Engineer: The target is a DinB-like domain-containing protein from Vulcanimicrobiota bacterium.

Target sequence: MSAARARARRYGLRVVFADLGDWAACELLAEYDARNREIRVNRRVAGSLRGTELRRFVDLAVAHELYHHREAIGEVRRLEKRSEREAAADAFALTVVALQ

Starting antibody Fv, each chain numbered sequentially: VH: QVQLVQSGAEVKKPGASVKVSCKASGYTYIFSAFSWVRQAPGQGIEWMGWILLFIGKTNYAQKVQGRVTMTTDRSTSTAYMDLRSLRSDDTAVYYCARWLWGTKQDDNDDFGKDVWGQGTTVTVSS VL: DVVMTQSPLSLPVTLGQPASISCRSSQSLVSSLGNNFLNWFQQRPGQSPRRLIYKASNRDSGVPDRFSGSGSGTDFTLKISRVEAEDVGFYYCMQNLQFQWTFGGGTKVEIK

Folding the sequences together gives this model.
């Protein structure tokens, strides 16, 4: 189990694969759903990747969305601009992935 | 906030190669796609391919498949397009553009906007 | 590849009057979730392209509300409700439903 998925599980979040649209159109890669306590990874994107590319995509996507859960529960401060929040989520994801 | 600055104009002979760079200033999100298009003199826009920054996956237009390689350097926030075996009909202005996966943002934040480089003129002549 | 056909190729317009550009695709641009993956780009003289419309009808931030997109499936329209001098240039439709992105041939908008 990757470090990203293990952390999500510790927070009580499920990681599921769902159809979030066609990724060739650069649509949703993943999303965080606070109500259902889950992180949804786009099945279409995952299904078109293999090996290291697939593992890298899933781990980064899960860690990125986990950061948004941490924002939602108050574990980290929610920054004012969306661009700043997304950069912080990226920084967290890179840290989590680098640790494994 | 984010700007894409491309390398300078190139003049090449048929059979040579050209490598165009595209440097992003500011933060480049890990789920960014860099797309390359070209525009021959007096012609429309032709898509050449895209590369996904952090996962490294590429997709090339069929017309240039086998002659093009797209790469990124995450440490310098730079995308590259290497076009080999140049022909006179490769003469064009080459543009890079950065796309974010997801939807556009509100008006007081540039998150979600496409960002374009200034273009690089490549002339292929004997 | 999905063929994108624009009409007209040249569109002379009078300032303050409406303009309309048509784009037709050789295949449906509707995704499995019902979205139409059709974009409209503007390229002003001497400038890089910029996106105006995504998913057929959604304006990007900063795009004036005189620009609107409509259509579904294979037939799409870009409208400018009141043409201004700054609207001169080329307009391109583009589909990004398929991995092989394709652009229309372009429509030149000019003031007569």

Analyst: Nothing here has been made or tested; structures and binding effects alike are predictions.

Engineer: Does glutamine in place of heavy Gly102, with tryptophan in place of light Phe37, enhance binding?

Analyst: Yes, predicted binding improves, and this becomes the parent sequence. In CDR-L1, the tryptophan keeps phenylalanine's packing against target Ala25 and Glu27, adds Cys26, and hydrogen-bonds to Glu27, which phenylalanine's ring cannot do. In CDR-H3, the backbone hydrogen bond at heavy 102 moves from target Cys26 to Leu29. Either mutation could be responsible.

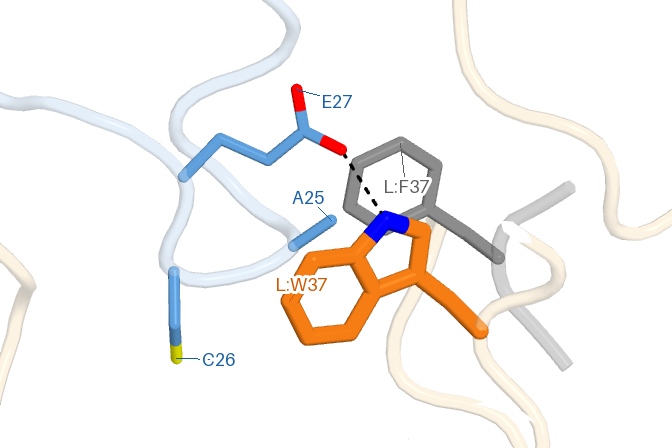
Tryptophan (orange) in place of light Phe37 (gray), beside target Ala25, Cys26 and Glu27 (blue). Only one of the repeated predictions is pictured each time, with dashes for its possible hydrogen bonds; only those that persist from model to model count as bonds in the text.

Engineer: How does leucine in place of light Trp37, with methionine in place of light Phe99, rank against the parent sequence?

Analyst: Below it, in the prediction. Leucine retains only target Ala25, giving up Cys26 and the hydrogen bond to Glu27. Methionine covers target Trp23 and Ala24 as phenylalanine does, so losing the indole is the likelier cost.

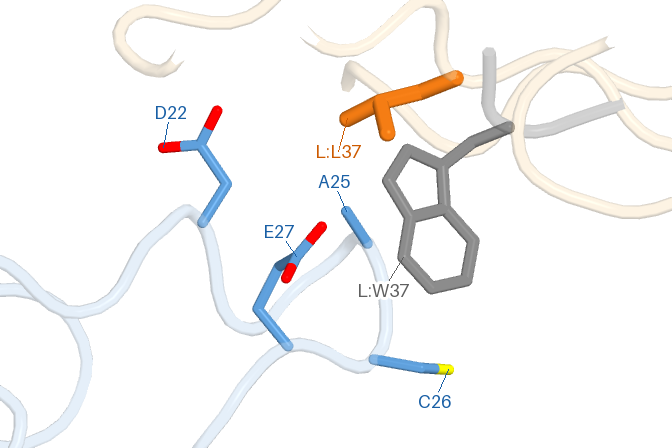
Leucine in place of light Trp37, near target Ala25, Cys26 and Glu27.

Engineer: Would you expect serine in place of heavy Ile30 to help engagement?

Analyst: No, here it should hinder it. This CDR-H1 isoleucine packs against target Leu60, Asp90 and Leu94. Serine keeps the backbone hydrogen bond to Asp90 and adds one from its hydroxyl, but sheds the packing. Light Ser31 and Ser32 also lose hydrogen bonds to the target.

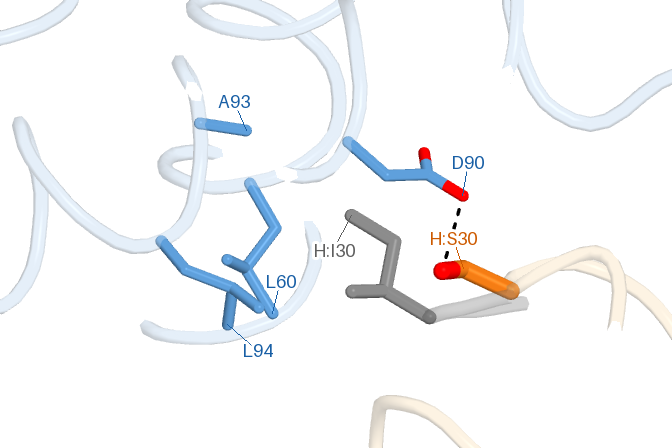
Serine in place of heavy Ile30, near target Leu60, Asp90 and Leu94.

Engineer: Characterise the effect of valine in place of heavy Tyr29 and isoleucine in place of heavy Gly56.

Analyst: Unfavourable: modelled binding suffers. Tyrosine lies against target Glu86 and Ala87 and hydrogen-bonds to the Ser83 backbone. Valine, probably too short for that, only grazes Asp90, and heavy Tyr27 loses its hold on the same helix. The CDR-H2 isoleucine finds no lasting partner, where glycine brushes target Glu53.

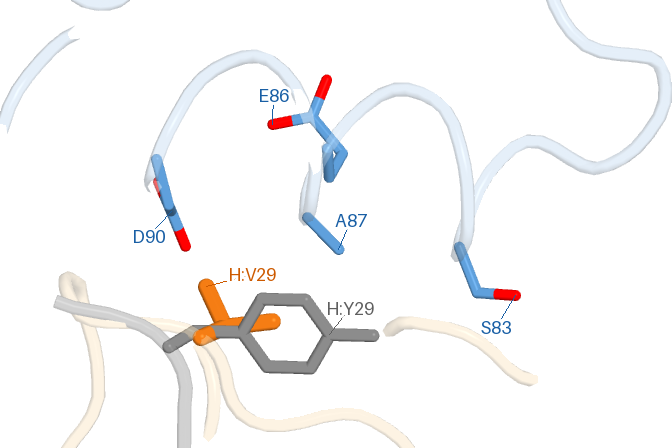
Valine in place of heavy Tyr29, near target Ser83, Glu86, Ala87 and Asp90.

Engineer: Does isoleucine in place of heavy Leu52, with tyrosine in place of light Leu33, enhance binding?

Analyst: No, predicted binding falls. Heavy 52 meets target Trp23 either way. Tyrosine trades leucine's contact with target Glu27 for Asp19 and hydrogen-bonds to the backbone of Asp19 and Leu20. However, heavy Gln102 loses its bond to target Leu29 and heavy Thr103 leaves His64, which may outweigh those gains.

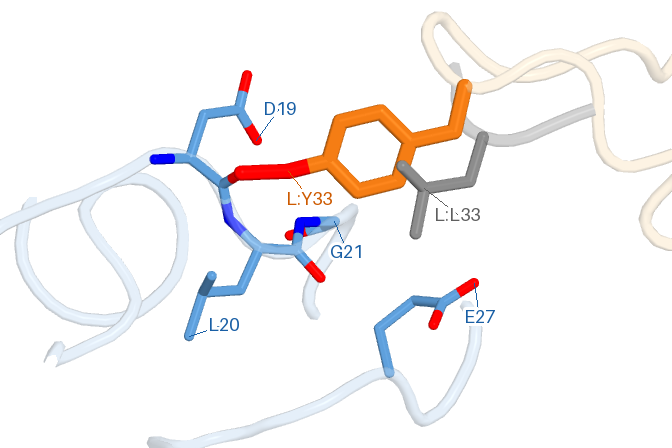
Tyrosine in place of light Leu33, near target Asp19, Leu20, Gly21 and Glu27.

Engineer: Where does lysine in place of heavy Tyr29, with arginine in place of heavy Ile55, rank?

Analyst: Far below the parent sequence in the prediction. The complex is too uncertain to assign new contacts. Plausibly, lysine cannot replace the ring against target Glu86 and Ala87, while arginine brings positive charge toward target Arg56, where isoleucine nestles alongside Glu53 and Phe57.

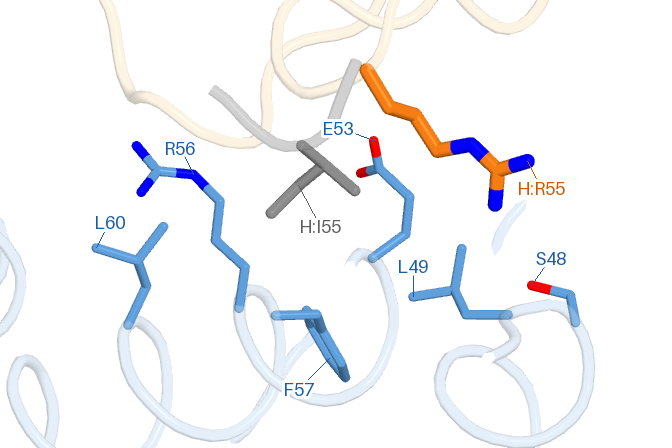
Arginine in place of heavy Ile55, near target Glu53, Arg56 and Phe57.

Engineer: Should arginine in place of heavy Lys104, with serine in place of light Phe99, help?

Analyst: No, engagement is expected to weaken. Arginine forms a salt bridge with target Glu31, where lysine only skims nearby residues. But serine abandons the CDR-L3 packing on target Trp23 and Ala24, and that lost hydrophobic cover may cost more than the bridge supplies.

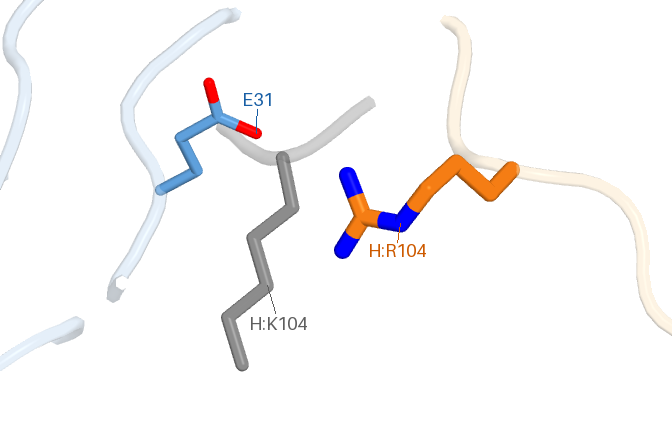
Arginine in place of heavy Lys104, near target Glu31, with the old binder overlaid on the new pose.

Engineer: What is the effect of leucine in place of heavy Ile30 and threonine in place of heavy Ile55?

Analyst: Unfavourable, by the prediction. Leucine preserves isoleucine's contacts with target Leu60, Asp90 and Leu94. The smaller, more polar threonine keeps target Glu53 but lets go of Arg56 and Phe57, making it the likelier cause.

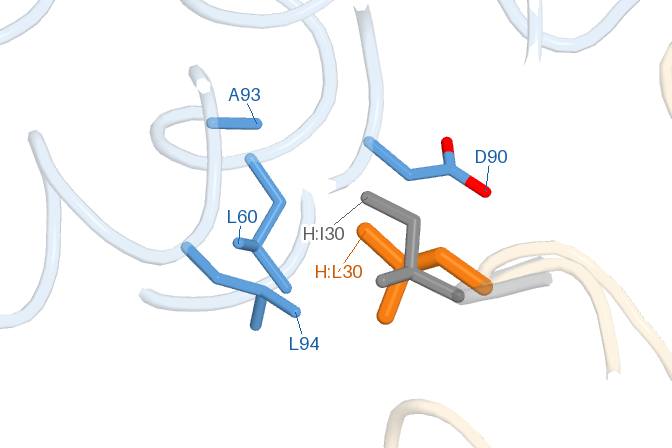
Leucine in place of heavy Ile30, near target Leu60, Asp90 and Leu94.

Engineer: Does leucine in place of heavy Trp101, with arginine in place of heavy Gln105, enhance binding?

Analyst: Yes, computed binding improves, and both mutations join the parent sequence. Leucine gives up target Trp23 but still packs against Cys26 and Leu29. Where glutamine hardly reaches target Leu28, arginine lies along it and pairs with Glu31. Heavy Asp107 also gains a salt bridge with target Arg82. The charge pairs may explain the gain, though neither mutation is isolated.

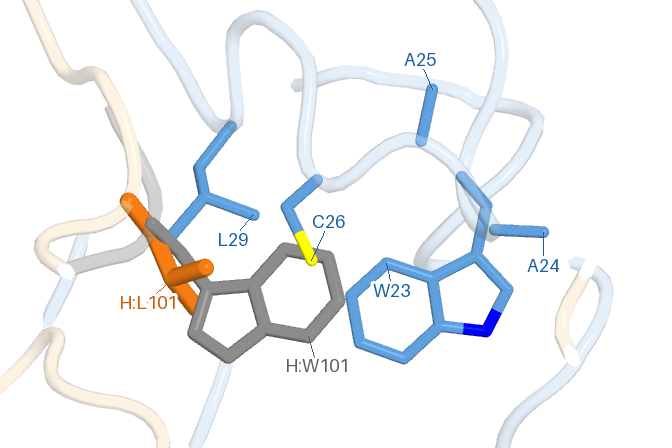
Leucine in place of heavy Trp101, near target Trp23, Cys26 and Leu29.

Engineer: How does lysine in place of heavy Tyr29, with alanine in place of heavy Leu101, compare with the parent sequence?

Analyst: It is predicted to rank far below. Lysine loses tyrosine's packing and its bond to the target Ser83 backbone, and only skirts Glu86 and Asp90 despite their opposite charge. Alanine keeps target Leu29 but cannot reach Cys26. Both losses probably matter.

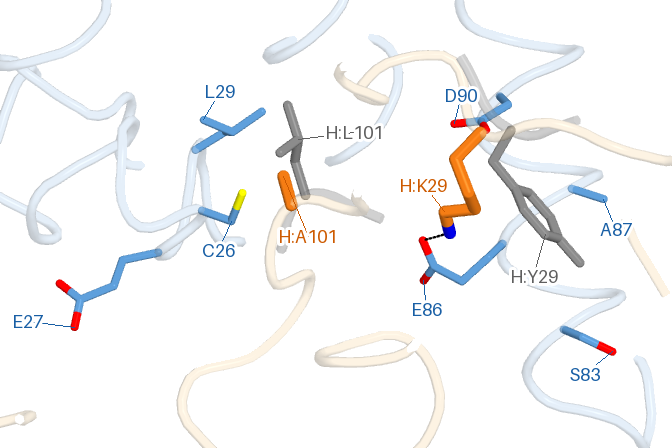
Lysine in place of heavy Tyr29 and alanine in place of heavy Leu101, near target Cys26, Leu29, Ser83, Glu86 and Asp90.

Engineer: Would methionine in place of light Gln98, with arginine in place of light Phe99, help engagement?

Analyst: No, it should hinder it. Light 98 stays marginal to target Ala24, and arginine meets Trp23 and Ala24 as phenylalanine does. The contacts do not explain the drop, though a charge may suit this nonpolar patch poorly.

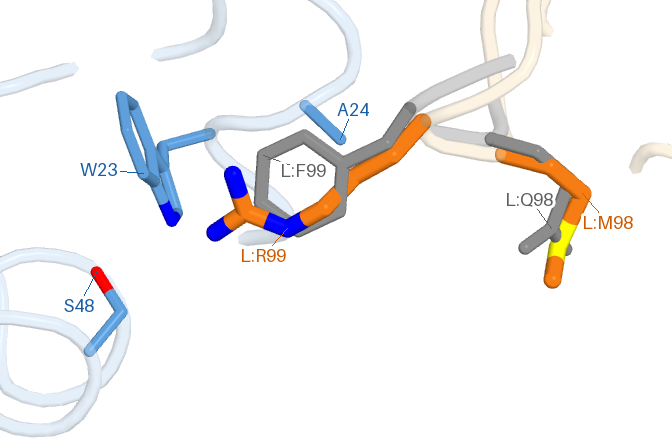
Arginine in place of light Phe99 and methionine in place of light Gln98, near target Trp23 and Ala24.

Engineer: Characterise leucine in place of heavy Phe31, with isoleucine in place of heavy Arg105.

Analyst: Strongly unfavourable: predicted binding drops sharply. Phenylalanine spans target Leu29, Leu60, Ala61 and His64, whereas leucine reaches only Leu29. Isoleucine loses arginine's packing on target Leu28 and its salt bridge with Glu31. Hydrophobic fit and charge pairing go together, so their shares are unclear.

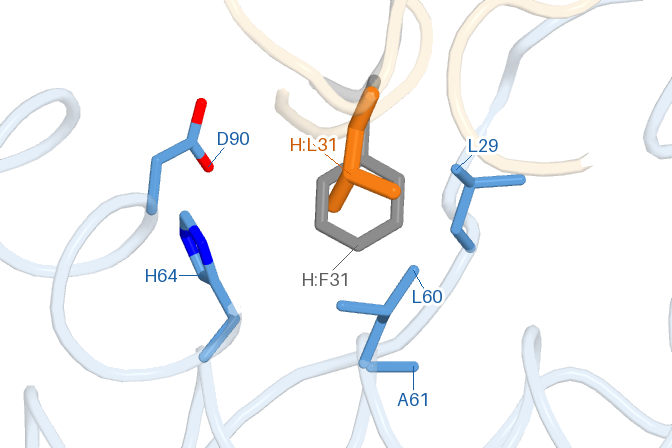
Leucine in place of heavy Phe31, near target Leu29, Leu60, Ala61 and His64.

Engineer: Does aspartate in place of heavy Phe111, with phenylalanine in place of light Leu33, enhance binding?

Analyst: No, modelled binding weakens. The CDR-H3 ring rests on target Arg82, Ser83 and Glu86, but aspartate holds none of them, and heavy Asp109 loses its bridge to Arg82. Light Phe33 keeps target Leu20 and Gly21 and adds Glu27, so suspicion falls on the aspartate.

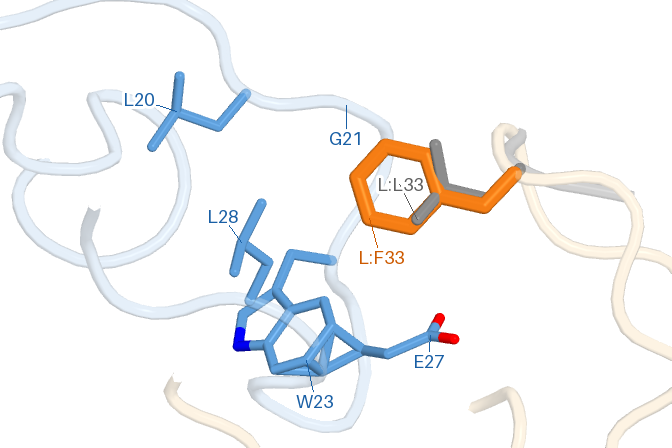
Phenylalanine in place of light Leu33, near target Leu20, Gly21 and Glu27, with the old binder overlaid on the new pose.

Engineer: Where does aspartate in place of light Ser32, with leucine in place of light Asn96, rank?

Analyst: Below the parent sequence, as computed. Serine hydrogen-bonds to target Arg44 and, through its backbone, Asp22. Aspartate makes a salt bridge with Arg44 but sits close to Asp22, where repulsion may offset it. Light 96 remains peripheral to target Ala24 and Ala25.

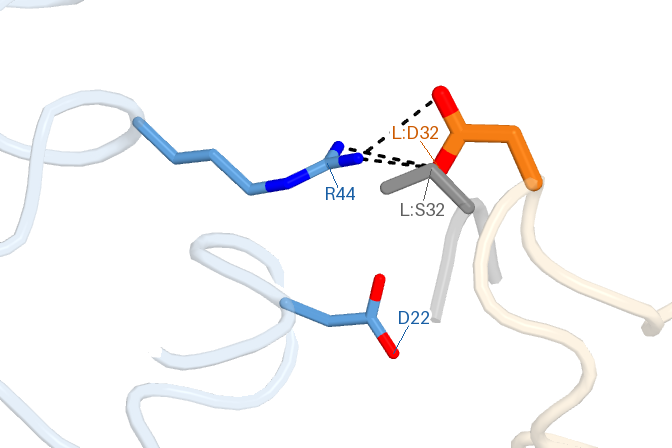
Aspartate in place of light Ser32, near target Asp22 and Arg44, with the old binder overlaid on the new pose.

Engineer: Would you expect lysine in place of heavy Leu101 to help?

Analyst: No, it should hinder engagement severely. Lysine still touches target Cys26 and Leu29, but neighbouring heavy Gln102 loses its backbone bond to Leu29. Since tryptophan and leucine are both accommodated here, the likely problem is a charge on a hydrophobic surface.

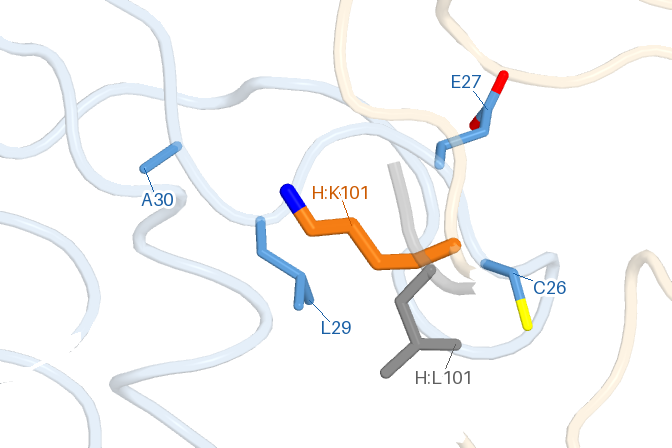
Lysine in place of heavy Leu101, near target Cys26 and Leu29.

Engineer: What is the effect of serine in place of heavy Ile30 on the present parent sequence?

Analyst: Favourable: predicted binding improves, and serine is kept. It again trades packing on target Leu60, Asp90 and Leu94 for a hydroxyl bond to Asp90. This time heavy Phe54 takes up Leu60, and heavy framework Arg74 forms a salt bridge with Asp90. That compensation may explain the reversal, now that the parent sequence carries heavy Leu101 and Arg105.

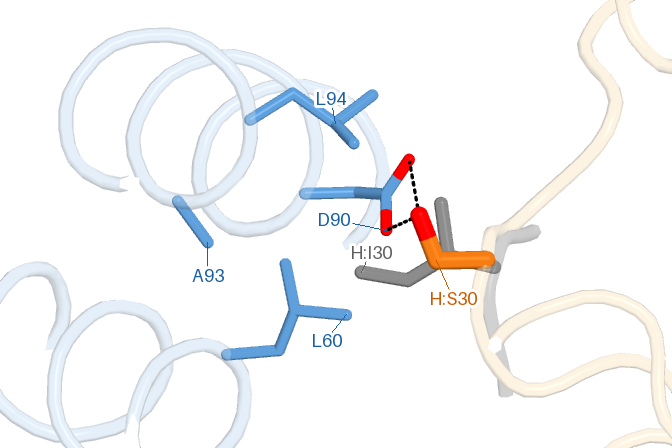
Serine in place of heavy Ile30, beside target Leu60, Asp90 and Leu94.

Engineer: Which design is best overall?

Analyst: This one, with heavy Ser30, Leu101, Gln102 and Arg105 and light Trp37. It is predicted to bind far better than the start, with a confidently modelled interface.

Final sequence: VH: QVQLVQSGAEVKKPGASVKVSCKASGYTYSFSAFSWVRQAPGQGIEWMGWILLFIGKTNYAQKVQGRVTMTTDRSTSTAYMDLRSLRSDDTAVYYCARWLLQTKRDDNDDFGKDVWGQGTTVTVSS VL: DVVMTQSPLSLPVTLGQPASISCRSSQSLVSSLGNNWLNWFQQRPGQSPRRLIYKASNRDSGVPDRFSGSGSGTDFTLKISRVEAEDVGFYYCMQNLQFQWTFGGGTKVEIK

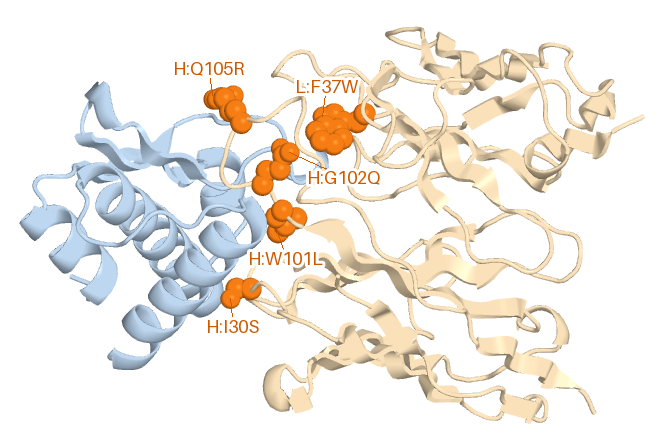
The final complex, with the target pale blue, the binder pale orange and side chains that differ from the start as orange spheres.

Engineer: What does this target want from a binder?

Analyst: The predictions favour aromatics against its helices: heavy Tyr29 at target Ser83 to Ala87, heavy Phe31 at Leu60 to His64, and heavy Phe111 at Arg82 to Glu86. They favour hydrophobic side chains at heavy 55, heavy 101 and light 99, the last covering target Trp23 and Ala24. Useful polar partners appear to be light Trp37 for target Glu27, heavy Arg105 for Glu31, and the heavy Gln102 backbone for Leu29. Heavy Ser30 suits target Asp90, but its benefit depends on the surrounding sequence.

They disfavour charge at heavy 101 most clearly. Paired mutations also argue against shrinking those aromatics, putting charge at heavy 29, 55 or 111 or light 99, and placing an acid beside target Asp22.